The binder covers a surface formed by the edge of a β-strand near the target's N-terminus and a neighboring helix. Charged side chains line the strand, while the helix offers a largely hydrophobic face. The target is a STAS/SEC14 domain-containing protein from Maricaulis, possibly just one domain of it, and the binder is a 64-residue minibinder.

Target sequence: MEGVDMRIHGSVLEIRTEGERTHANGSSAANTFESFLLAMDPPGVLFDIRGAHYVFSDLEWQERARSLARMCQGRLMTVVDREDQSEQTRAVLDIHTERGGRGRAFRSRAKALEWMRDMLAQA

Starting binder: MKIDGKSIWFSFSELKAVSDTPEELFNEFVEILKSSDFDADDGVISEESAEKAEAILKKVEKEK

Co-folded model of the target and the binder:
């Protein structure tokens, strides 16, 4: 499953995507991610999508965004993105926020992790 | 498992293999990751935890 890596930073689960991402190759990664998410039950999840190019229709992306928001419900969420990915990021974060979640976008991974540590320390 | 200087990543191929194992091995792997003392900046895993995680990955690969 090339183009998707996982890393652990304290209590934060980080998912990094790289390269061309299609609906088909993303489905297997999503299943594996869900298994680890449920078992680890992290209070925060960081998605670093800066290296990825998503070849998704609008409907496919909305479906994926709903799935990601569902899996991260009750967890702090950050997305580290490029400026040209802000619509993709907004789709996920809007759903997460609609469901009462806290989430934010960043251009820098370091700043995302800093914010998450601050937010999680307040709990 | 890739160690790139200060960072440790798990490919989804490795994670999928572990997630498909019997629940006992999967839970053991998860507990190793959750108990690890990662440096927040680099995500550096301890040598002990890395050895334990690698042993599980090798066991899973051998059984598959």
């Amino acid at each position: 499953m090339e183009g998707v890596d996982m890393r652990i930073h304290g209590s934060v689960l980080e998912i990094r995507t790289e390269g061309e991402r299609t609906h088909a190759n993303g489905s297997s990664a999503a299943n594996t991610f869900e298994s680890f998410l449920l078992a680890m039950d992290p209070p925060g999840v960081l998605f670093d999508i800066r290296g990825a190019h998503y070849v998704f229709s609008d409907l496919e992306w909305q479906e994926r965004a709903r799935s990601l928001a569902r899996m991260c419900q009750g967890r702090l969420m950050t997305v580290v993105d490029r400026e040209d990915q802000s619509e993709q990021t907004r789709a996920v974060l809007d759903i997460h926020t609609e469901r009462g979640g806290r989430g934010r976008a960043f251009r820098s991974r370091a700043k995302a992790l800093e914010w998450m540590r601050d937010m999680l320390a307040q709990a | 498992m890739k160690i790139d200087g200060k960072s440790i990543w798990f490919s989804f191929s490795e994670l999928k293999a572990v997630s498909d194992t019997p629940e006992e091995l999967f839970n053991e792997f998860v507990e190793i990751l959750k108990s690890s003392d990662f440096d927040a900046d680099d995500g550096v895993i301890s040598e002990e935890s890395a050895e334990k995680a690698e042993a599980i990955l090798k066991k899973v690969e051998k059984e598959k």

At the outset, the binder's second strand runs along the target's strand, and its first two helices gather around target F36. All structures here are computed, so every effect on binding is a prediction, with no measurement behind it. Each variant is built from the best design so far, the current lead, and compared with it. Replacements are always in the binder.

## Positions 12 and 13

What happens with F to M at position 12 and S to E at position 13, both in the first helix? The variant ranks worse, and the starting design remains the current lead. Binder F12 lies against target M1, V4, A29 and T32 and forms a backbone hydrogen bond with V4, while binder S13 has no lasting contact. The variant cannot be placed reliably on the target, so there are no new contacts to explain the drop.

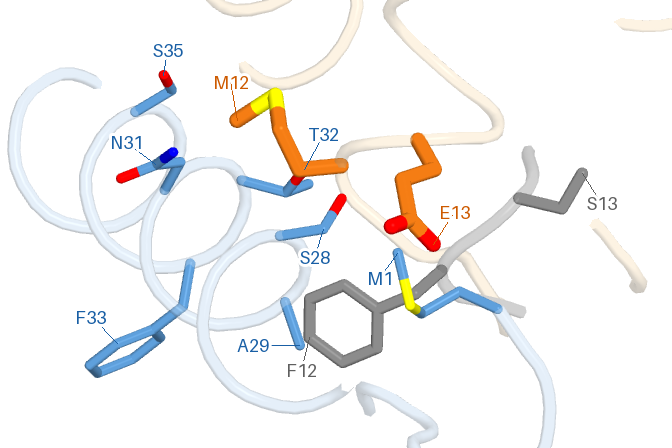
F to M at position 12 and S to E at position 13, overlaid on the earlier design's pose near target M1, A29 and T32, with old side chains gray, new ones orange and target residues blue. The close-ups each come from a single predicted structure, whose polar contacts are dashed; the discussion ignores those that don't recur across predictions.

## Positions 12, 13, 19 and 40

What if F to M at position 12 and S to E at position 13 come with S to V at position 19 and A to F at position 40? Computed binding goes up, and all four enter the current lead.

Binder M12 keeps the backbone bond and the packing against target V4, A29 and T32, while E13 makes no stable contact. In the first helix, binder S19 only grazed the target, but V19 rests on target S35 and F36. In a loop, binder F40 reaches what alanine did not: target V12, M116, R117 and L120. The added hydrophobic contact probably explains the reversal, though the shares of V19 and F40 cannot be separated.

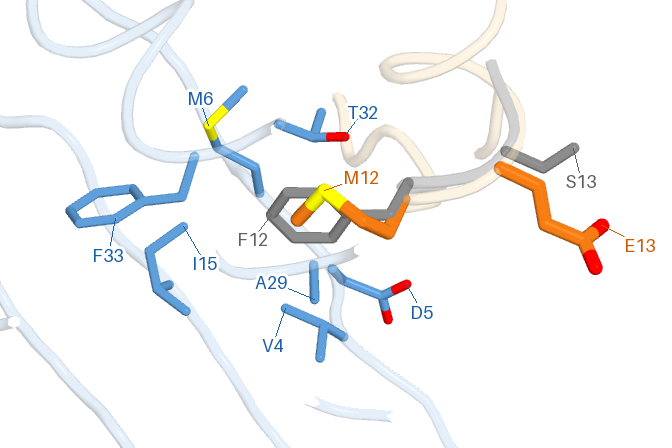
F to M at position 12 and S to E at position 13, with target V4, A29 and T32.

## Positions 7, 8, 19 and 30

How does the binder take S to Q at position 7, I to T at position 8, V to Q at position 19 and V to F at position 30? It ranks far worse, and the variant is dropped. In the current lead, strand residues S7 and I8 sit by target R7, and helix residues V19 and V30 both touch target F36. The variant has no dependable pose. Polar glutamine may suit that hydrophobic face poorly, or phenylalanine may crowd it, but any of the four could be responsible.

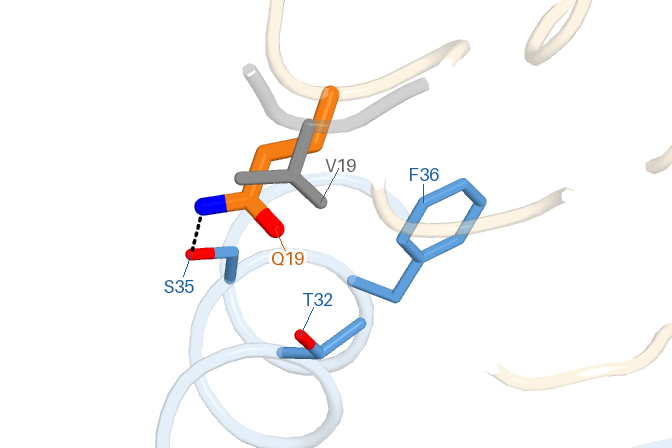
V to Q at position 19, with target T32, S35 and F36.

## Positions 15 and 16

Where do L to M at position 15 and K to L at position 16 take the design? Computed binding goes down, so neither is kept. In the first helix, binder M15 touches target M6 and F36 just as leucine did. Binder L16 settles against target T32, which lysine only brushed, and binder V30 gains contact with target M40. The extra packing leaves the decline unexplained.

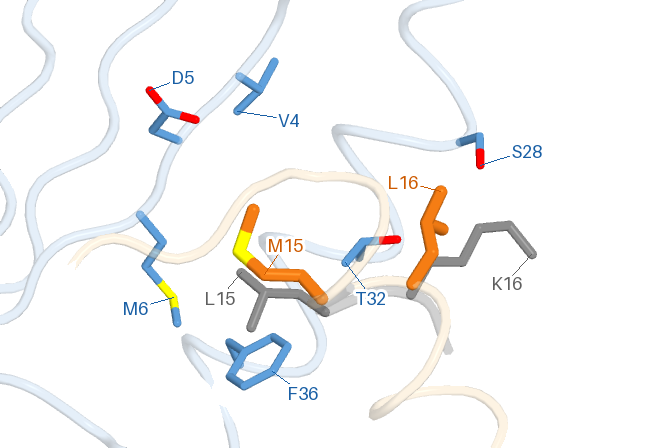
L to M at position 15 and K to L at position 16, with target M6, T32 and F36.

## Positions 4 and 20

Does it matter if two acidic side chains grow longer, with D to E at position 4 and D to E at position 20? The variant ranks better and becomes the current lead. On the first strand, binder D4 had no regular partner, whereas E4 forms a salt bridge with target R16. Glutamate's extra methylene plausibly brings the charge within reach. Position 20 stays clear of the target, and binder E13 now touches target M1. The bridge is the likeliest cause, though the replacements arrive together.

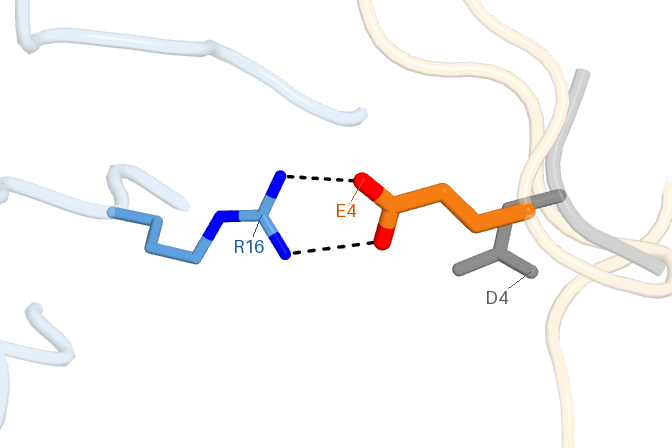
D to E at position 4, with target R16.

## Position 9

What does W to D at position 9, on the second strand, do alone? Computed binding falls sharply, and tryptophan stays. Binder W9 spreads across target D5, M6, R7, E14 and R16, where its broad ring can cover the nonpolar stretches of charged side chains. Aspartate forms a salt bridge with target R7, but gives up most of that coverage and sits near the like charge of target D5. The bridge from binder E4 to target R16 also disappears. This patch appears to need a large flat surface more than another charge.

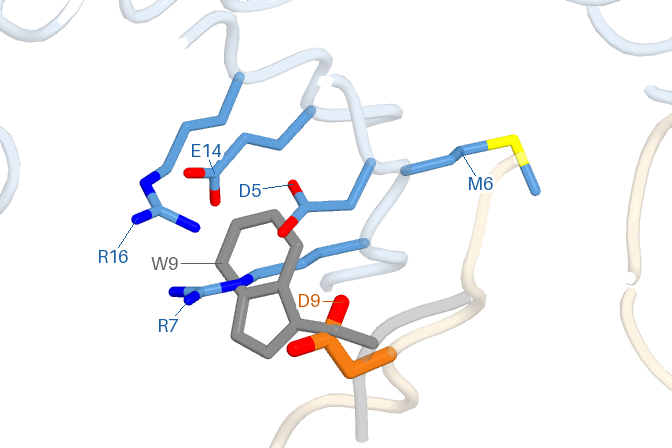
W to D at position 9, with target D5, M6, R7, E14 and R16.

## Positions 10 and 36

What comes of F to A at position 10 with S to Y at position 36? The variant ranks far worse and is set aside. Binder F10, on the second strand, makes a backbone hydrogen bond with target M6, and loop residue S36 has no persistent contact. No reliable complex emerges for the variant. Alanine could make the same backbone bond, so perhaps the ring supports the binder's own fold, or the new tyrosine disturbs the loop.

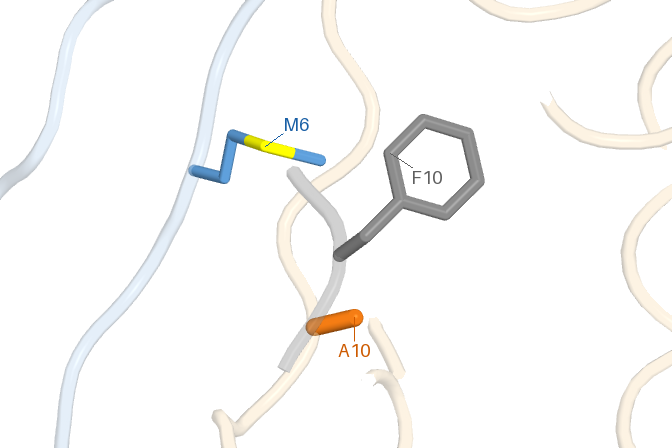
F to A at position 10, with target M6.

## Positions 34 and 38

How do K to N at position 34 and F to Y at position 38 compare with the current lead? They rank about the same and are not carried forward. In the second helix, binder N34 touches target M40 as lysine did. Loop residue F38 lies against target H9 and G10, while tyrosine, with its added hydroxyl, only skims target G10 and S11. Together, these changes seem to be tolerated.

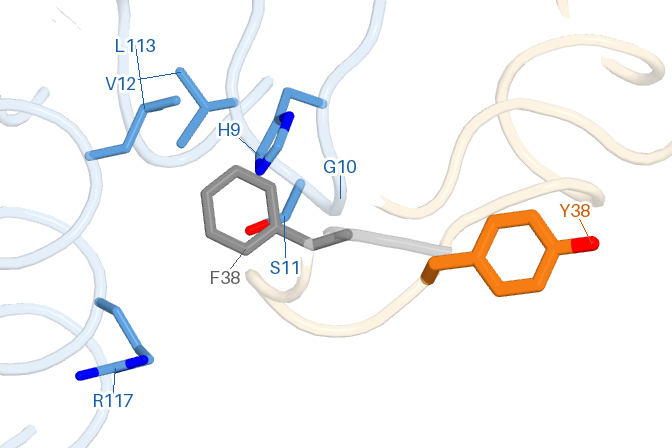
F to Y at position 38, with target H9, G10 and S11.

## Positions 4, 8, 10 and 38

What follows from E to P at position 4, I to V at position 8, F to P at position 10 and F to L at position 38? Computed binding drops steeply, and the current lead stands. The variant's placement is too uncertain to read contacts from. Proline cannot replace binder E4's salt bridge to target R16, and it lacks the backbone NH that strands use for pairing, a likely problem where binder F10 meets target M6. The smaller side chains at binder positions 8 and 38 may also contribute.

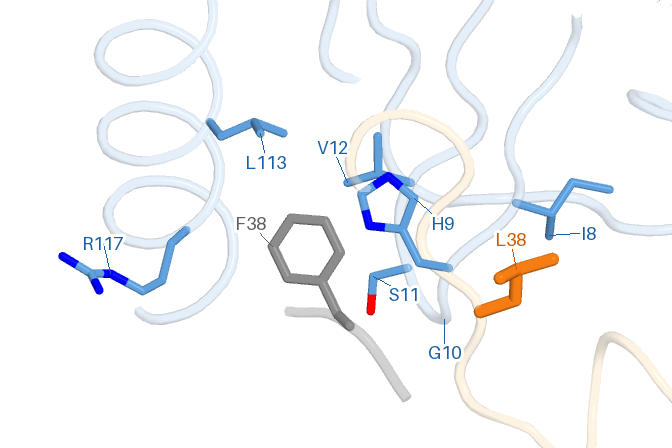
F to L at position 38, overlaid on the earlier design's pose near target H9, G10 and S11.

## Positions 10 and 33

What about exchanging residue types, with F to L at position 10 and L to F at position 33? This variant ranks worse and is not kept. Binder L10 retains the backbone bond to target M6 and adds packing there, while F33 in the second helix touches target I8 and M40 as leucine did. Other contacts appear, but binder E4 loses target R16 and binder W9 loses target E14. A small shift of the binder's strands may cost more than the new packing returns.

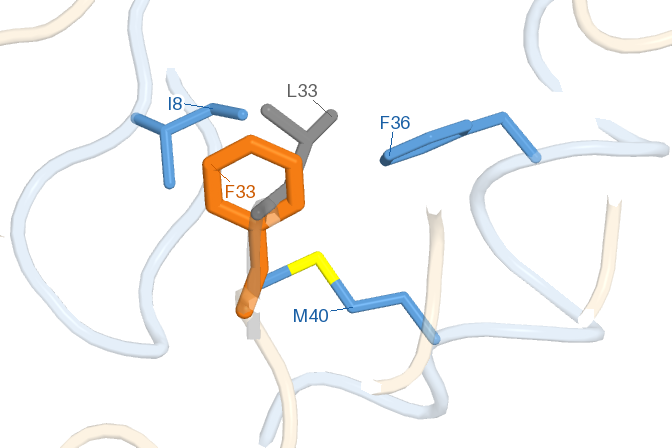
L to F at position 33, with target I8, F36 and M40.

## Positions 4 and 37

What is the effect of E to D at position 4 with D to N at position 37? Computed binding goes down, so both are discarded. The shorter binder D4 no longer bridges to target R16, and binder E13 loses target M1. Loop position 37 has no steady partner either way. This mirrors the earlier gain with glutamate and supports the inference that reach matters at position 4.

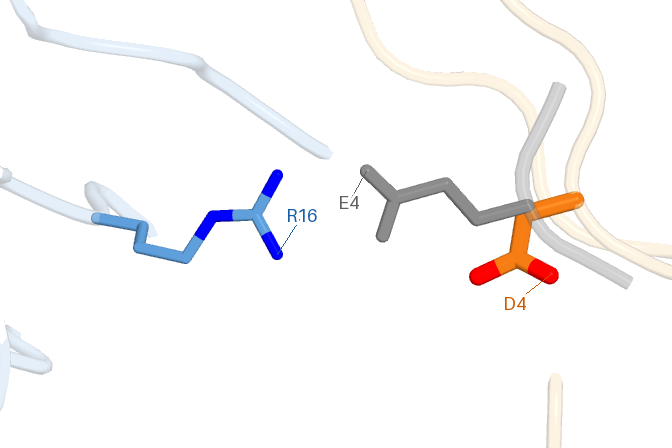
E to D at position 4, with target R16.

## Positions 10 and 13

How does F to L at position 10 fare alongside E to A at position 13? The pair ranks worse, leaving the current lead in place. Binder L10 keeps its backbone bond and packs against target M6 and F36, but A13 gives up glutamate's contact with target M1. Binder W9 loses target M6, and the bridge from binder E4 to target R16 breaks again. Both variants with L10 lose that bridge, suggesting that phenylalanine helps position the strands, although leucine is never tested alone.

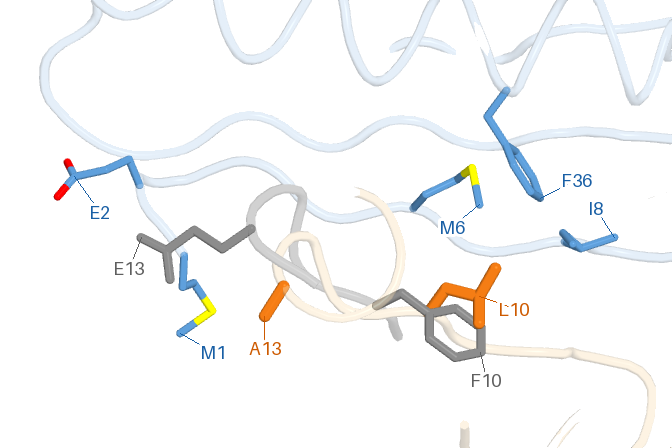
F to L at position 10 and E to A at position 13, with target M1, M6 and F36.

## Positions 2 and 42

What do K to R at position 2 and D to T at position 42 bring? Computed binding rises, and the current lead takes both. On the first strand, binder R2 behaves like lysine, bridging to target D5 while lying near the like charge of target R16. Loop residue T42 lightly touches target R7 and H9, and removes a negative charge. Elsewhere, binder F40 gains a backbone hydrogen bond to target H9 and binder K16 meets target T32, while a few other contacts fade. A better seated loop is one possible explanation.

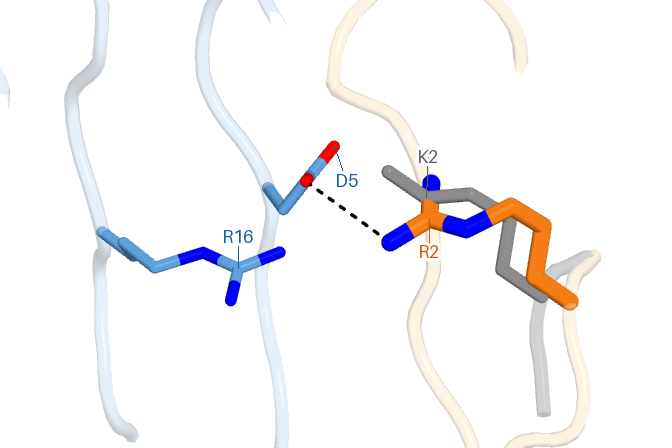
K to R at position 2, with target D5 and R16.

## Positions 3 and 63

How do I to R at position 3, on the first strand, and E to L at position 63, in the last helix, turn out? The variant ranks better and takes over as the current lead. Neither position holds a contact with the target before or after. Binder S7 regains packing against target R7, and binder M12 and K16 reach target M1, so any benefit is probably indirect.

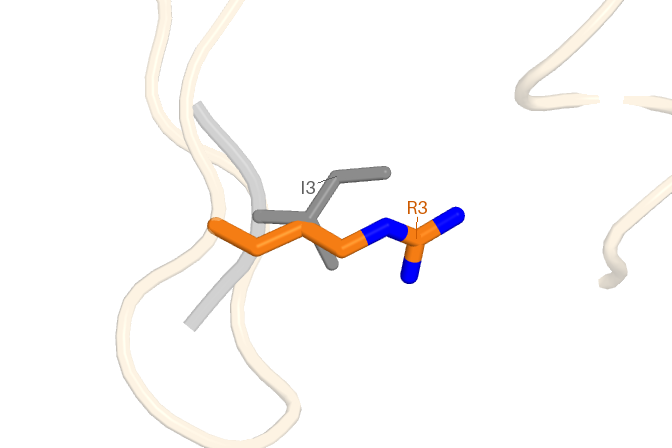
I to R at position 3, with no target residue near enough to show.

## Position 22

What changes with P to S at position 22, in the loop between the first two helices? Computed binding goes up, and serine joins the current lead. Neither side chain engages the target. Binder F26 gains contact with target S35, while binder V18 loses target F36. A more flexible loop may let the helices settle differently, but the contacts do not establish why that helps.

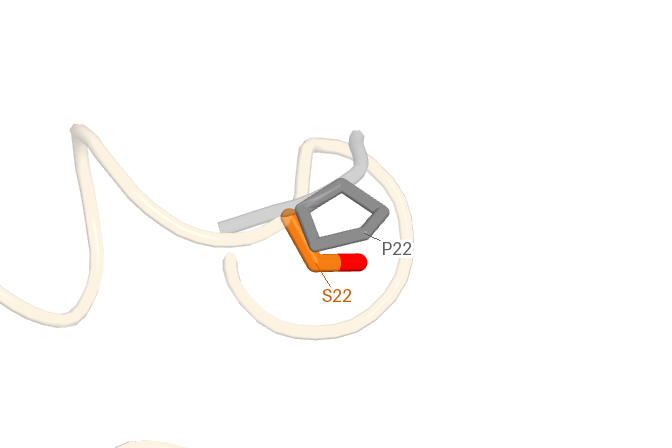
P to S at position 22, with no target residue in range.

## Positions 40 and 43

How does the design respond to the loop replacements F to L at position 40 and G to S at position 43? It ranks worse, and neither is adopted. Binder F40 lies against target H9, V12, L113, M116 and R117. Leucine keeps the backbone bond to H9 but packs only against target G10. Binder S43 adds a hydrogen bond to target H9, while binder F38 loses its backbone bond to G10. Losing the ring's reach probably matters, though replacing glycine could also strain the loop.

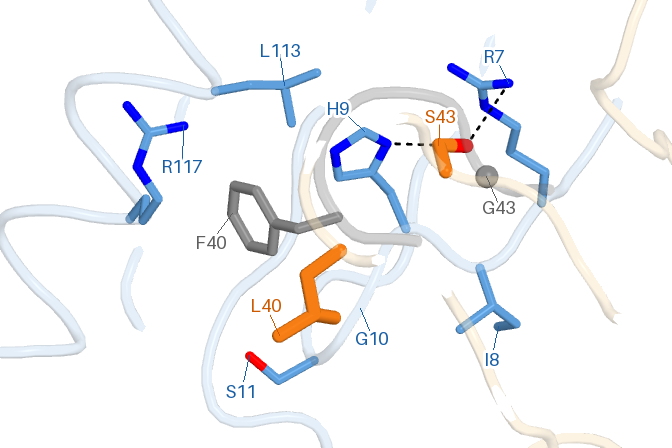
F to L at position 40 and G to S at position 43, with target H9, G10, L113 and R117.

## Positions 52 and 62

What happens in the last helix with K to R at position 52 and K to A at position 62? Computed binding is essentially unchanged, and the lysines stay. Neither position engages the target in either design, which fits the flat result.

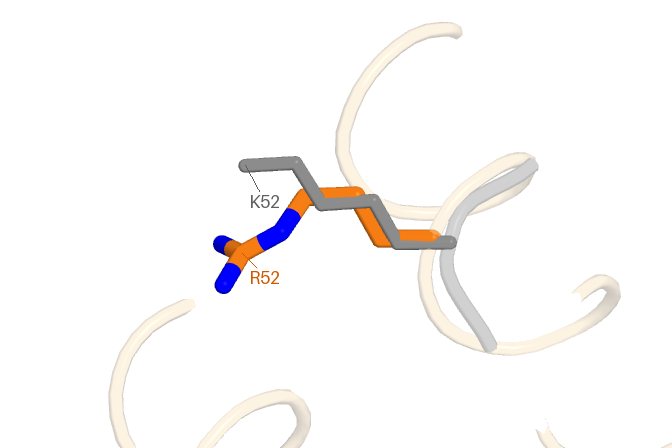
K to R at position 52, with no target residue close by.

## Positions 35 and 53

And S to T at position 35, in the second helix, with A to L at position 53, in the third? The variant ranks about level with the current lead and is not taken up. Both positions remain out of steady contact. Binder L33 picks up target F36 while binder F26 loses target S35, apparently an even trade.

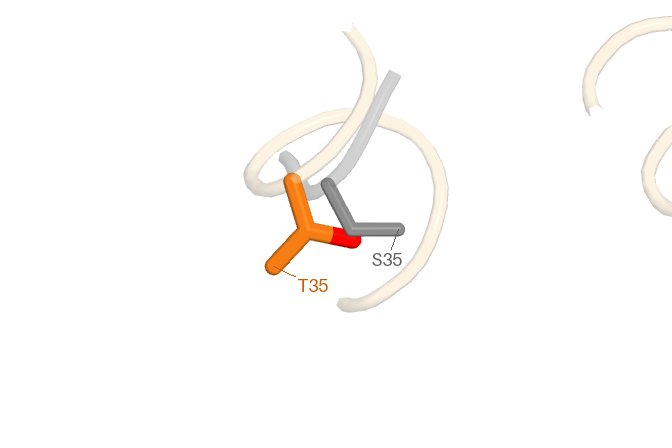
S to T at position 35, with no target residue near enough to draw.

## What this target wants

The best design overall is the one completed by P to S at position 22. It ranks far better than the start, and its interface is predicted with confidence.

Final binder: MRREGKSIWFSMEELKAVVETSEELFNEFVEILKSSDFDFDTGVISEESAEKAEAILKKVEKLK

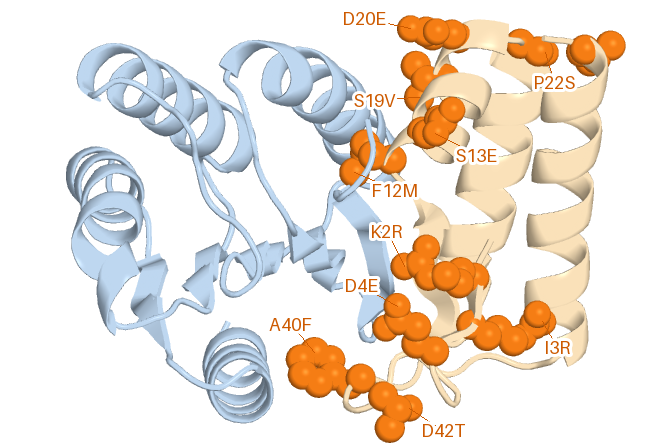
The final complex, with the target pale blue, the binder pale orange and side chains that differ from the start as orange spheres.

Along the target's strand, the predictions favor backbone pairing from binder positions 10 and 12 to target M6 and V4, with phenylalanine retained at 10. They favor a broad aromatic side chain at binder position 9, where replacing tryptophan with aspartate is enough for a large computed loss. Beside it, binder E4 has the length to reach target R16, and a positive charge at binder position 2 pairs with target D5.

Against the target's helix, the favored surface is hydrophobic: binder L15, V19, F26, F29 and V30 surround target F36, and binder L33 covers target I8 and M40. In the binder's loop, the predictions favor the aromatic F40 reaching target V12, L113, M116 and R117, with binder D41 forming a salt bridge to R117.

The changes to avoid, judging mostly from combined replacements, are prolines in the binder's strands, smaller side chains at positions 9, 10 and 40, and a shorter acid at position 4. Added contacts alone do not ensure better computed binding, especially when the strand's existing contacts are lost in exchange.